# Reading a Binder Interface on a GCN5-like N-acetyltransferase

## The target and its site

The target is a GCN5-like N-acetyltransferase from Bacillota, and the sequence shown may be one domain of it. Enzymes of this family move an acetyl group from acetyl-CoA onto an amine.

Target sequence: MNIRKATFDDIDILIKLRIDYLLADRGNLTEDEESTIRSQLTAYYVKHINHDFIAILAEIENKVVSTAFLVISEKPANPTFITGKTGTLLNVLTYPEYRRMGVAGKVIYRIIDEAKQLGLSSIDLSATQDGKGLYEKLGFTEGKSKYTSMKLQLV

The binder is a 92-residue helical minibinder.

Starting binder: MSKKERRKYLKKEIKKVKKVLRKLNKEEQKVKKAIAKVEKIEDELKKIGTKESKKLVKKAKKIKRKLEIILKGIRKVMEPFFDLLISLYQQL

Co-folded model of the target and the binder:
Amino acid sequence: MNIRKATFDDIDILIKLRIDYLLADRGNLTEDEESTIRSQLTAYYVKHINHDFIAILAEIENKVVSTAFLVISEKPANPTFITGKTGTLLNVLTYPEYRRMGVAGKVIYRIIDEAKQLGLSSIDLSATQDGKGLYEKLGFTEGKSKYTSMKLQLV
Amino acid sequence: MSKKERRKYLKKEIKKVKKVLRKLNKEEQKVKKAIAKVEKIEDELKKIGTKESKKLVKKAKKIKRKLEIILKGIRKVMEPFFDLLISLYQQL
């Protein structure tokens, strides 16, 4: 098993990994949605890969079996993210045939290592109930905030 | 040129552009990691607070600025290749 950071050579597989994740999460995409998303993904990966977007790939026999993405943000600092740099972990995907083999943990551990080297203060995520135990073993803690999350839908 | 020949040409050009961007991206990552290391050293020196450590803080800030200029330069070189690569993908 090989665990590596994606490069520009991997743009096509990164698009596939995102689409596969979205289909698993919501079941389908309309033709217009998929076309729009694929166009955005190409431009996004070209502009952001290994700048403020990192993808870690786990491969077995030249086949990607698991992945996770890290989106890096720079914000005005505060004591909870003192470097001003934070990351969001997303697109955590392990194909069914390779689950319960510790692959996802190794992928995320590698992302944590990259984040430390880049000076990120923290990594945030939204865990499914099934994923919560894995993240806790890796050192993530469930957040307790005095603040209420709010969203205004604009599209 | 046939549709098959055009796609083969485009895939070959895409591969060339990806190779250039991959090399520049690798250098960009090295510089970003170096900036993070210098920032950590700067913070440690500030905690010491001696006259000598304050001189070293100034040196660390100067090194960080030079690295930031290099980082911006690498990014500026990459930008035309972003546009080219996106355009090549759109033609596939």

Every structure and every outcome below is a computed prediction; none has been tested at the bench.

Two binder helices cover the site. On the target, the loop residues T7, F8 and D9 lie near a greasy helical patch, A43 and V46, with K47 beside it. A second loop, I49 to H51, offers polar groups and exposed backbone. K5, K85, Q117 and L118 lie further along.

In the starting binder, K18, L21, R22 and N25 of helix 1 meet the F8 loop, while E28, Q29 and K32 reach N50 and H51. From helix 2, M78, F82, L85 and I86 supply most of the nonpolar contact. Each design below changes the best binder so far, called the reference, and replaces it only if predicted to bind better.

## Helix 2 against F8 and V46

The first design carries F82W/L85Y, both on helix 2. With F82W/L85Y, binding comes out weaker than for the reference, by prediction, so the reference stays. In the reference, binder F82 and L85 both touch target F8 and V46. W82 keeps V46 and K47 and hydrogen-bonds to the V46 backbone, while Y85 shifts to I11 and V46. Tyrosine's polar hydroxyl may suit this nonpolar patch poorly, but the two mutations are not separated.

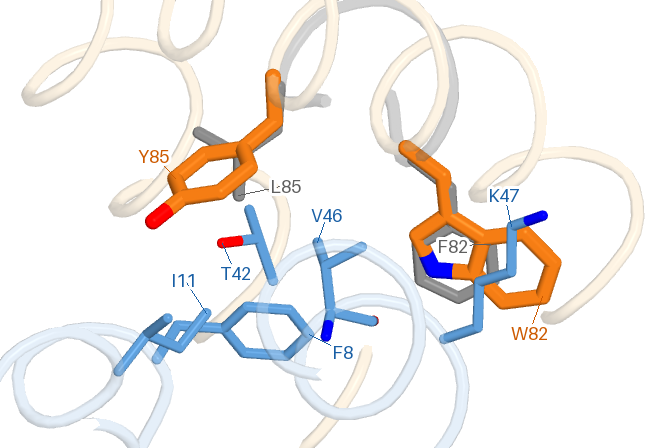
Close-up of F82W/L85Y with target residues F8, I11, T42, V46 and K47; the old side chains are gray, the new ones orange and the target blue. Dashes in these pictures mark polar contacts in a single prediction; the description keeps to bonds found in a majority of the models.

## The polar stretch at N50 and H51

Next comes Q29N on helix 1 with Y89H on helix 2. What Q29N/Y89H does to predicted binding is weaken it, and the reference is kept. Q29 originally hydrogen-bonds to the N50 backbone and rests against N50; Y89 lies on target T42. The model settles on no reliable placement for either replacement. Asparagine is shorter than glutamine, so it may reach N50 less easily.

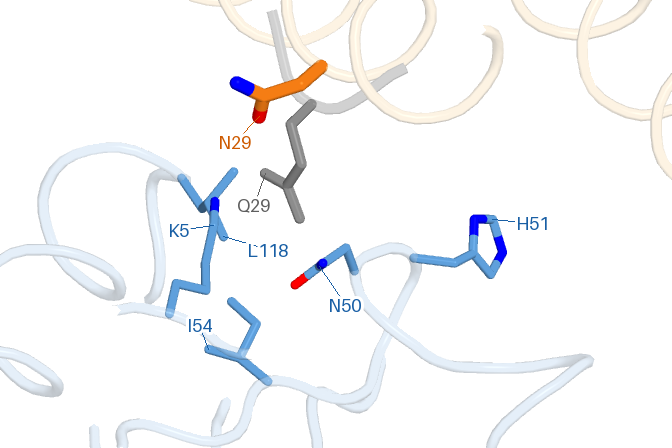
Close-up of Q29N with target residues K5, N50, H51, I54 and L118.

The next design pairs E28D on helix 1 with L85F on helix 2. For the E28D/L85F variant, binding to the target probably persists unchanged, and the reference stands. D28 keeps E28's hydrogen bond to target H51. F85 keeps V46 but trades F8 for I11. Elsewhere, binder L71 gains H51 and Y89 gains D12, while R22 loses T7, N25 its hydrogen bond to N50, and M78 its contact with F8. Both mutations preserve chemical character, charge at 28 and nonpolar surface at 85, which may be why little changes.

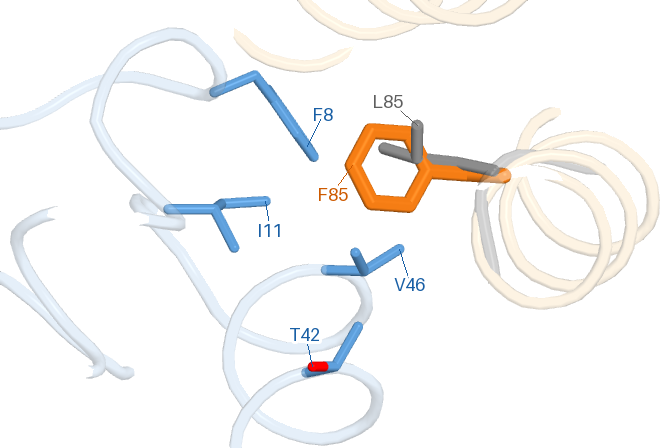
Close-up of L85F with target residues F8, I11, T42 and V46.

K32Q/K33R alters two neighbors on helix 1. With K32Q/K33R, the overall complex seems much more tightly bound in the model, and this design becomes the reference. Q32 keeps the hydrogen bond that K32 makes to the H51 backbone. K33 pairs with target E114 and touches Q117, despite sitting near the like-charged K5; R33 shows only the K5 proximity. N25 also loses its packing against N50, and M78 and F82 lose F8. The contact list is thinner, so it does not explain the gain. Removing one positive charge at 32 near K5 may help.

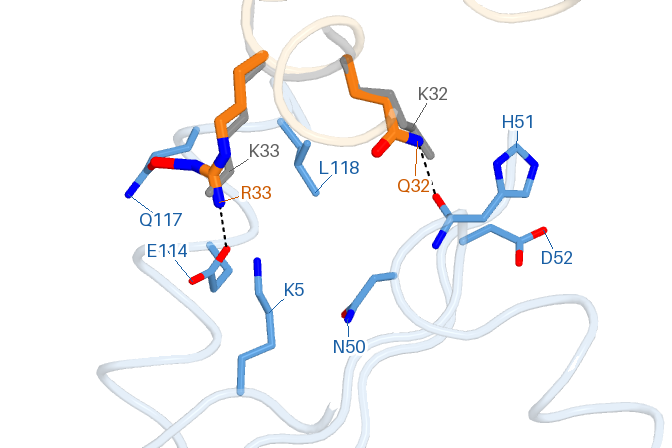
Close-up of K33R and K32Q with target residues K5, N50, H51, D52, E114, Q117 and L118.

E28R/Q32E changes charge at two helix 1 positions. With E28R/Q32E, binding comes out far weaker than for the reference, again by prediction, so neither mutation is kept. The reference has E28 on target H51 and Q32 hydrogen-bonded to the H51 backbone; neither new side chain has a trustworthy placement. A positive charge at 28 may be unwelcome near the target's K5 and K47, though Q32E could also contribute.

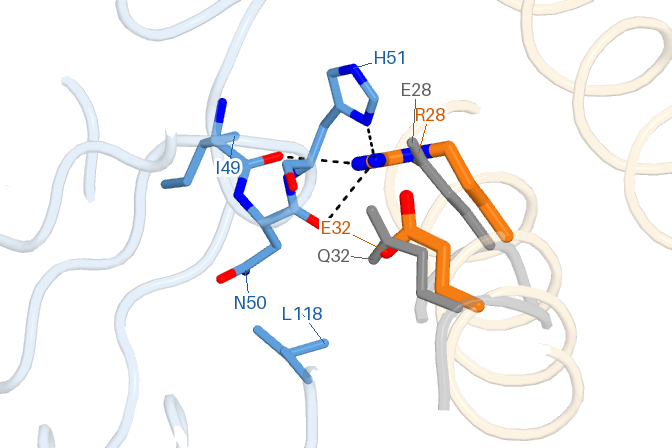
Close-up of E28R and Q32E with target residues I49, N50, H51 and L118.

## The F8 loop and its neighbors

K18Y/R33N sits on helix 1, with position 18 at the F8 end. What K18Y/R33N does to predicted binding is weaken it severely, and the reference remains. K18 lies against target F8, and R33 is close to K5. Neither replacement is placed with confidence. Tyrosine's bulky ring may crowd the loop where lysine's slim chain fits, but R33N changes at the same time.

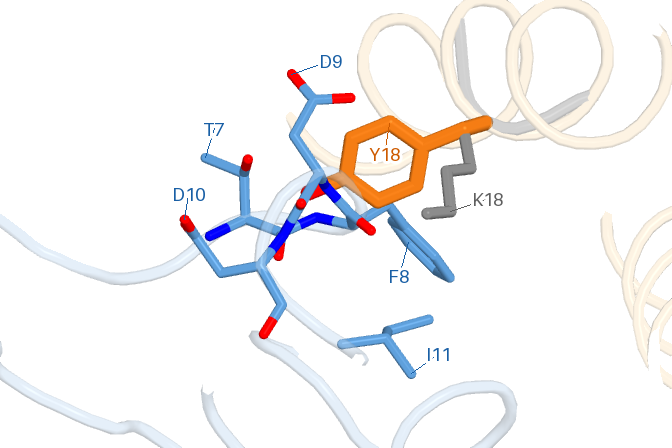
K18Y in close-up, the variant laid onto the earlier design's pose, with target residues T7, F8, D9, D10 and I11.

R22K on helix 1 joins F82M on helix 2. For the R22K/F82M variant, binding to the target probably improves, and it becomes the new reference. K22 retains the salt bridge to target D9 and adds contact with T7. M82 still covers V46 and K47, and binder M78 now touches F8. Both swaps conserve what matters chemically, positive charge at 22 and nonpolar surface at 82; the share due to each is unknown.

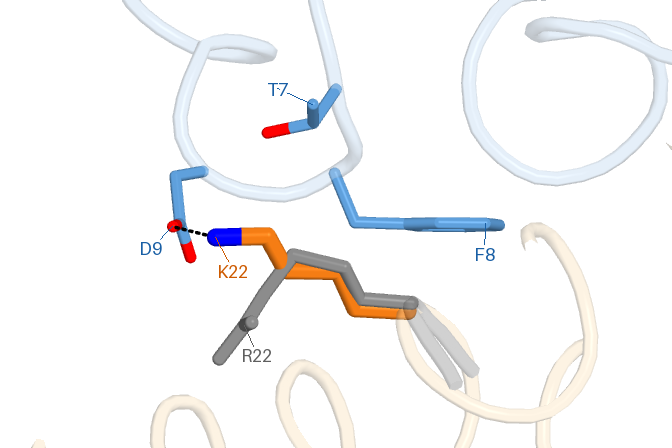
Close-up of R22K with target residues T7, F8 and D9.

N25W/M78K changes one residue on each helix, both near F8. With N25W/M78K, the overall complex seems far more loosely bound in the model, and the reference is unchanged. N25 touches F8 and hydrogen-bonds to N50 and the I49 backbone; M78 rests on F8. Both new side chains lack a dependable pose. Putting lysine's charge where methionine meets an aromatic ring is a plausible cost, and tryptophan's bulk is another suspect.

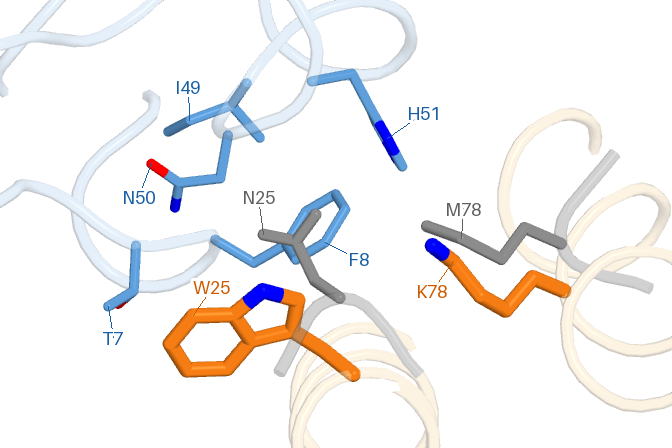
Close-up of N25W and M78K with target residues T7, F8, I49, N50 and H51.

L21A/I86V trims a nonpolar residue on each helix. With L21A/I86V, binding comes out weaker than for the reference, as modelled, and both mutations are dropped. A21 still touches target F8. V86 keeps A43 and V46 but loses I86's contact with K47. Smaller side chains bury less greasy surface, which may account for the loss.

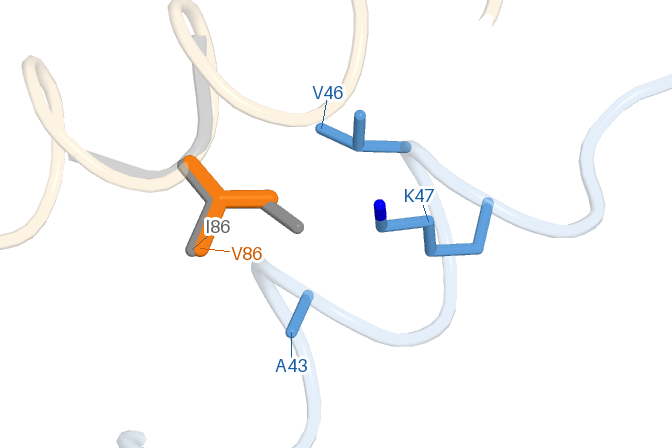
Close-up of I86V with target residues A43, V46 and K47.

K18A/R33I removes two positive charges from helix 1. What K18A/R33I does to predicted binding is leave it about as it is, so the reference stays. A18 still meets F8. In the present reference, R33 pairs with E114 and contacts Q117 while lying near K5; I33 only grazes Q117 and L118. Losing the E114 pairing may be offset by escaping the like charge of K5.

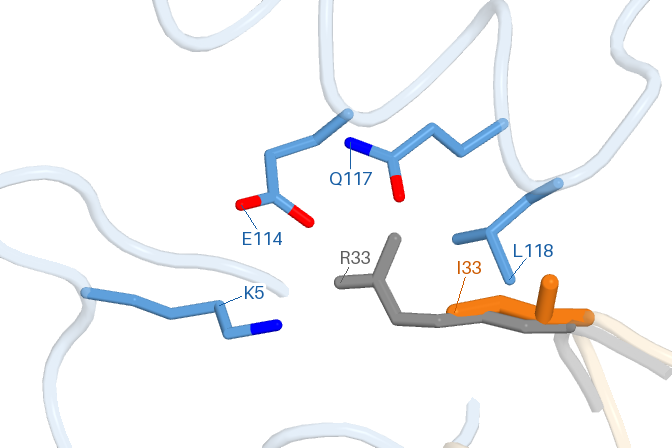
Close-up of R33I with target residues K5, E114, Q117 and L118.

K22N/N25S reworks the helix 1 face toward the loop. For the K22N/N25S variant, binding to the target probably improves, and it becomes the reference. N22 gives up the charged pairing with D9 but hydrogen-bonds to D9 and to the F8 backbone, and it touches F8. S25 keeps F8 while losing N25's hydrogen bonds to N50 and the I49 backbone. Asparagine's small polar side chain may suit this loop well, though the effect of N25S is not isolated.

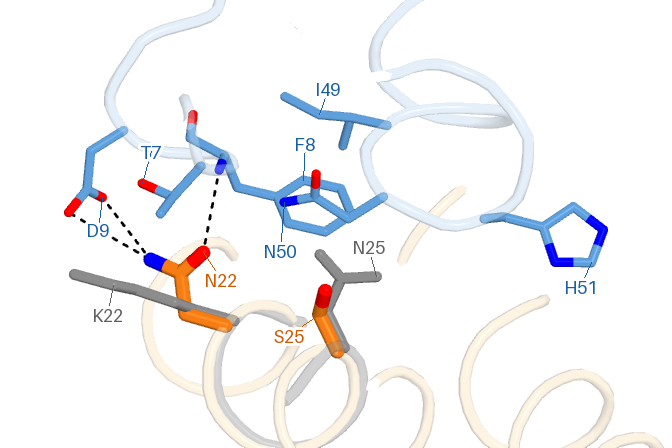
Close-up of K22N and N25S with target residues T7, F8, D9, I49, N50 and H51.

## Along helix 1, from K85 to F8

E28S/E39D shortens two acidic positions on helix 1. With E28S/E39D, the overall complex seems about as tightly bound in the model, and the reference is retained. E28's contact with H51 and E39's salt bridge to target K85 both disappear, with nothing steady replacing them. Surface charge pairs often contribute little net energy in water, which may be the case here.

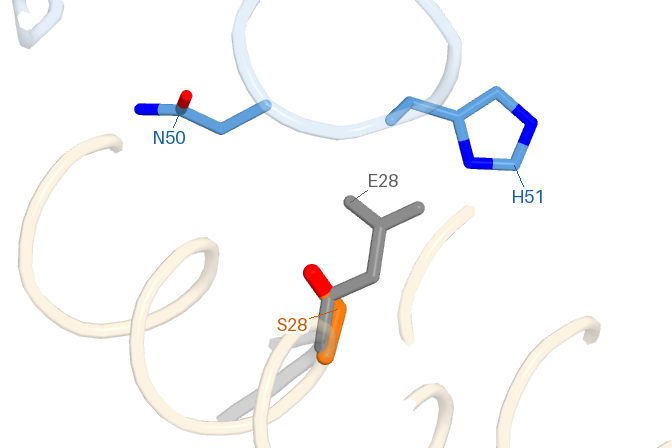
Close-up of E28S with target residues N50 and H51.

K18N/E39W touches both ends of the helix 1 contact face. With K18N/E39W, binding comes out about equal to the reference, by prediction, which therefore stands. N18 keeps F8 and adds hydrogen bonds to D9 and the F8 backbone. W39 leaves K85 for target I82 and T83. Binder Q32 gains L118, while Y89 loses a hydrogen bond to D12. New and lost polar contacts may roughly cancel.

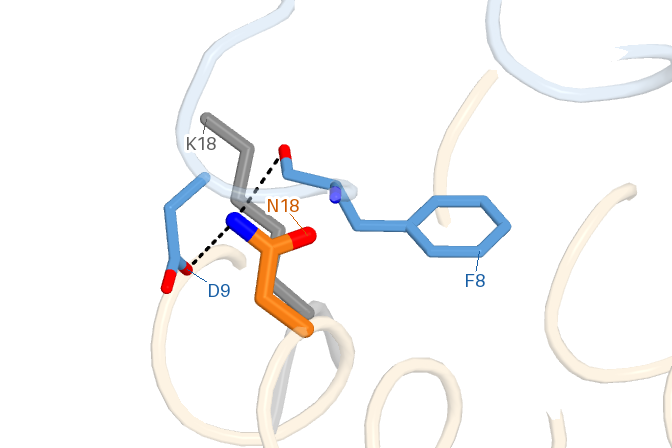
Close-up of K18N with target residues F8 and D9.

L21F/L85I exchanges one nonpolar residue for another on each helix. What L21F/L85I does to predicted binding is weaken it greatly, and the reference is kept. Both original leucines touch target F8, and L85 also covers V46. Neither new side chain is placed reliably. Shape may matter here as well as greasiness: phenylalanine is larger than leucine, and isoleucine branches closer to the backbone.

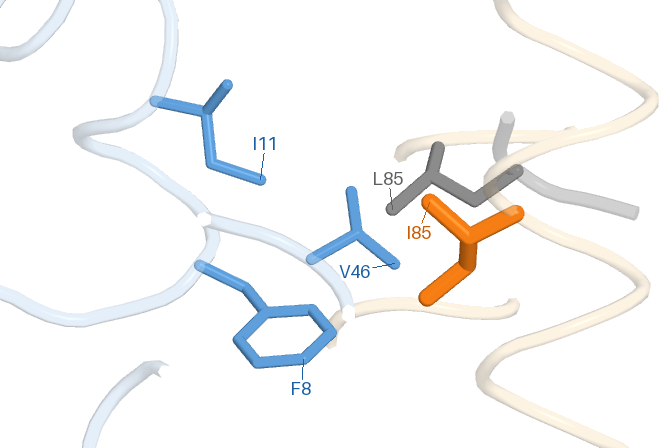
Close-up of L85I with target residues F8, I11 and V46.

E28D/Q32E returns to the H51 stretch. For the E28D/Q32E variant, binding to the target probably deteriorates, and the reference stays. D28 makes only slight contact with N50, E32 moves from the H51 backbone to L118, and E39 loses its salt bridge to K85. Glutamine's neutral amide may suit position 32 better than a negative charge.

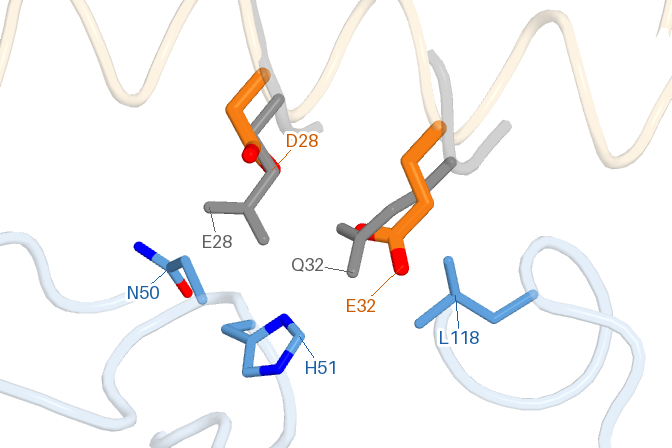
Close-up of Q32E and E28D with target residues N50, H51 and L118.

## The assembled interface

The best design overall is the one that gained K22N/N25S. Relative to the starting binder it carries R22N/N25S/K32Q/K33R/F82M, and it is predicted to bind far better.

Final binder: MSKKERRKYLKKEIKKVKKVLNKLSKEEQKVQRAIAKVEKIEDELKKIGTKESKKLVKKAKKIKRKLEIILKGIRKVMEPFMDLLISLYQQL

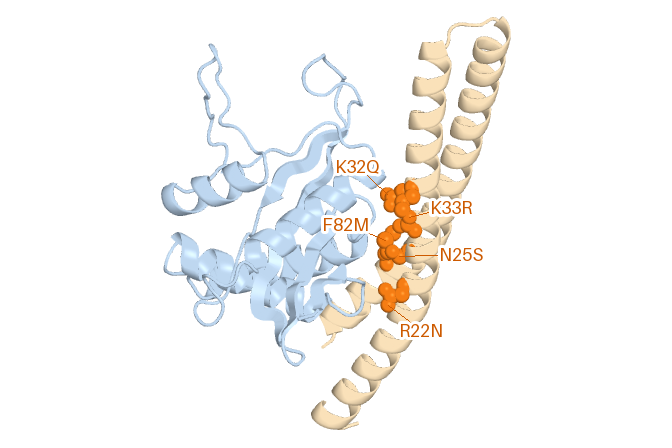
The whole final complex, target pale blue and binder pale orange, with the side chains that differ from the start as orange spheres.

## What this target wants from a binder

The predictions favor a nonpolar core on helix 2 facing target F8, A43 and V46. Methionine serves well at 78 and 82, and isoleucine at 86. Position 85 accepts leucine or phenylalanine, while the designs with tyrosine or isoleucine there fare worse. On helix 1, leucine at 21 looks preferable to both alanine and phenylalanine. Every one of these tests had a partner mutation, so each preference is provisional.

Around the F8 loop, the model favors compact side chains on helix 1: asparagine at 22, able to hydrogen-bond to D9 and the F8 backbone, and serine at 25. Position 18 tolerates lysine, alanine or asparagine. The designs with tyrosine at 18 or tryptophan at 25 do badly, so large rings are a risk here.

Near H51, a neutral glutamine at 32 looks best, and both designs with glutamate there lose ground. Position 28 accepts glutamate, aspartate or serine in some settings, but arginine appears in a design that fails badly. Glutamine at 29 is a sensible default, tested only against asparagine. Positions 33 and 39 look more forgiving: isoleucine at 33, and aspartate or tryptophan at 39, leave predicted binding about level.

The broader lesson is to protect the greasy contacts with F8 and V46, keep side chains near the loop small, and avoid adding charge without a clear partner. A longer contact list is not a reliable guide: the large gain with K32Q/K33R comes with fewer listed contacts.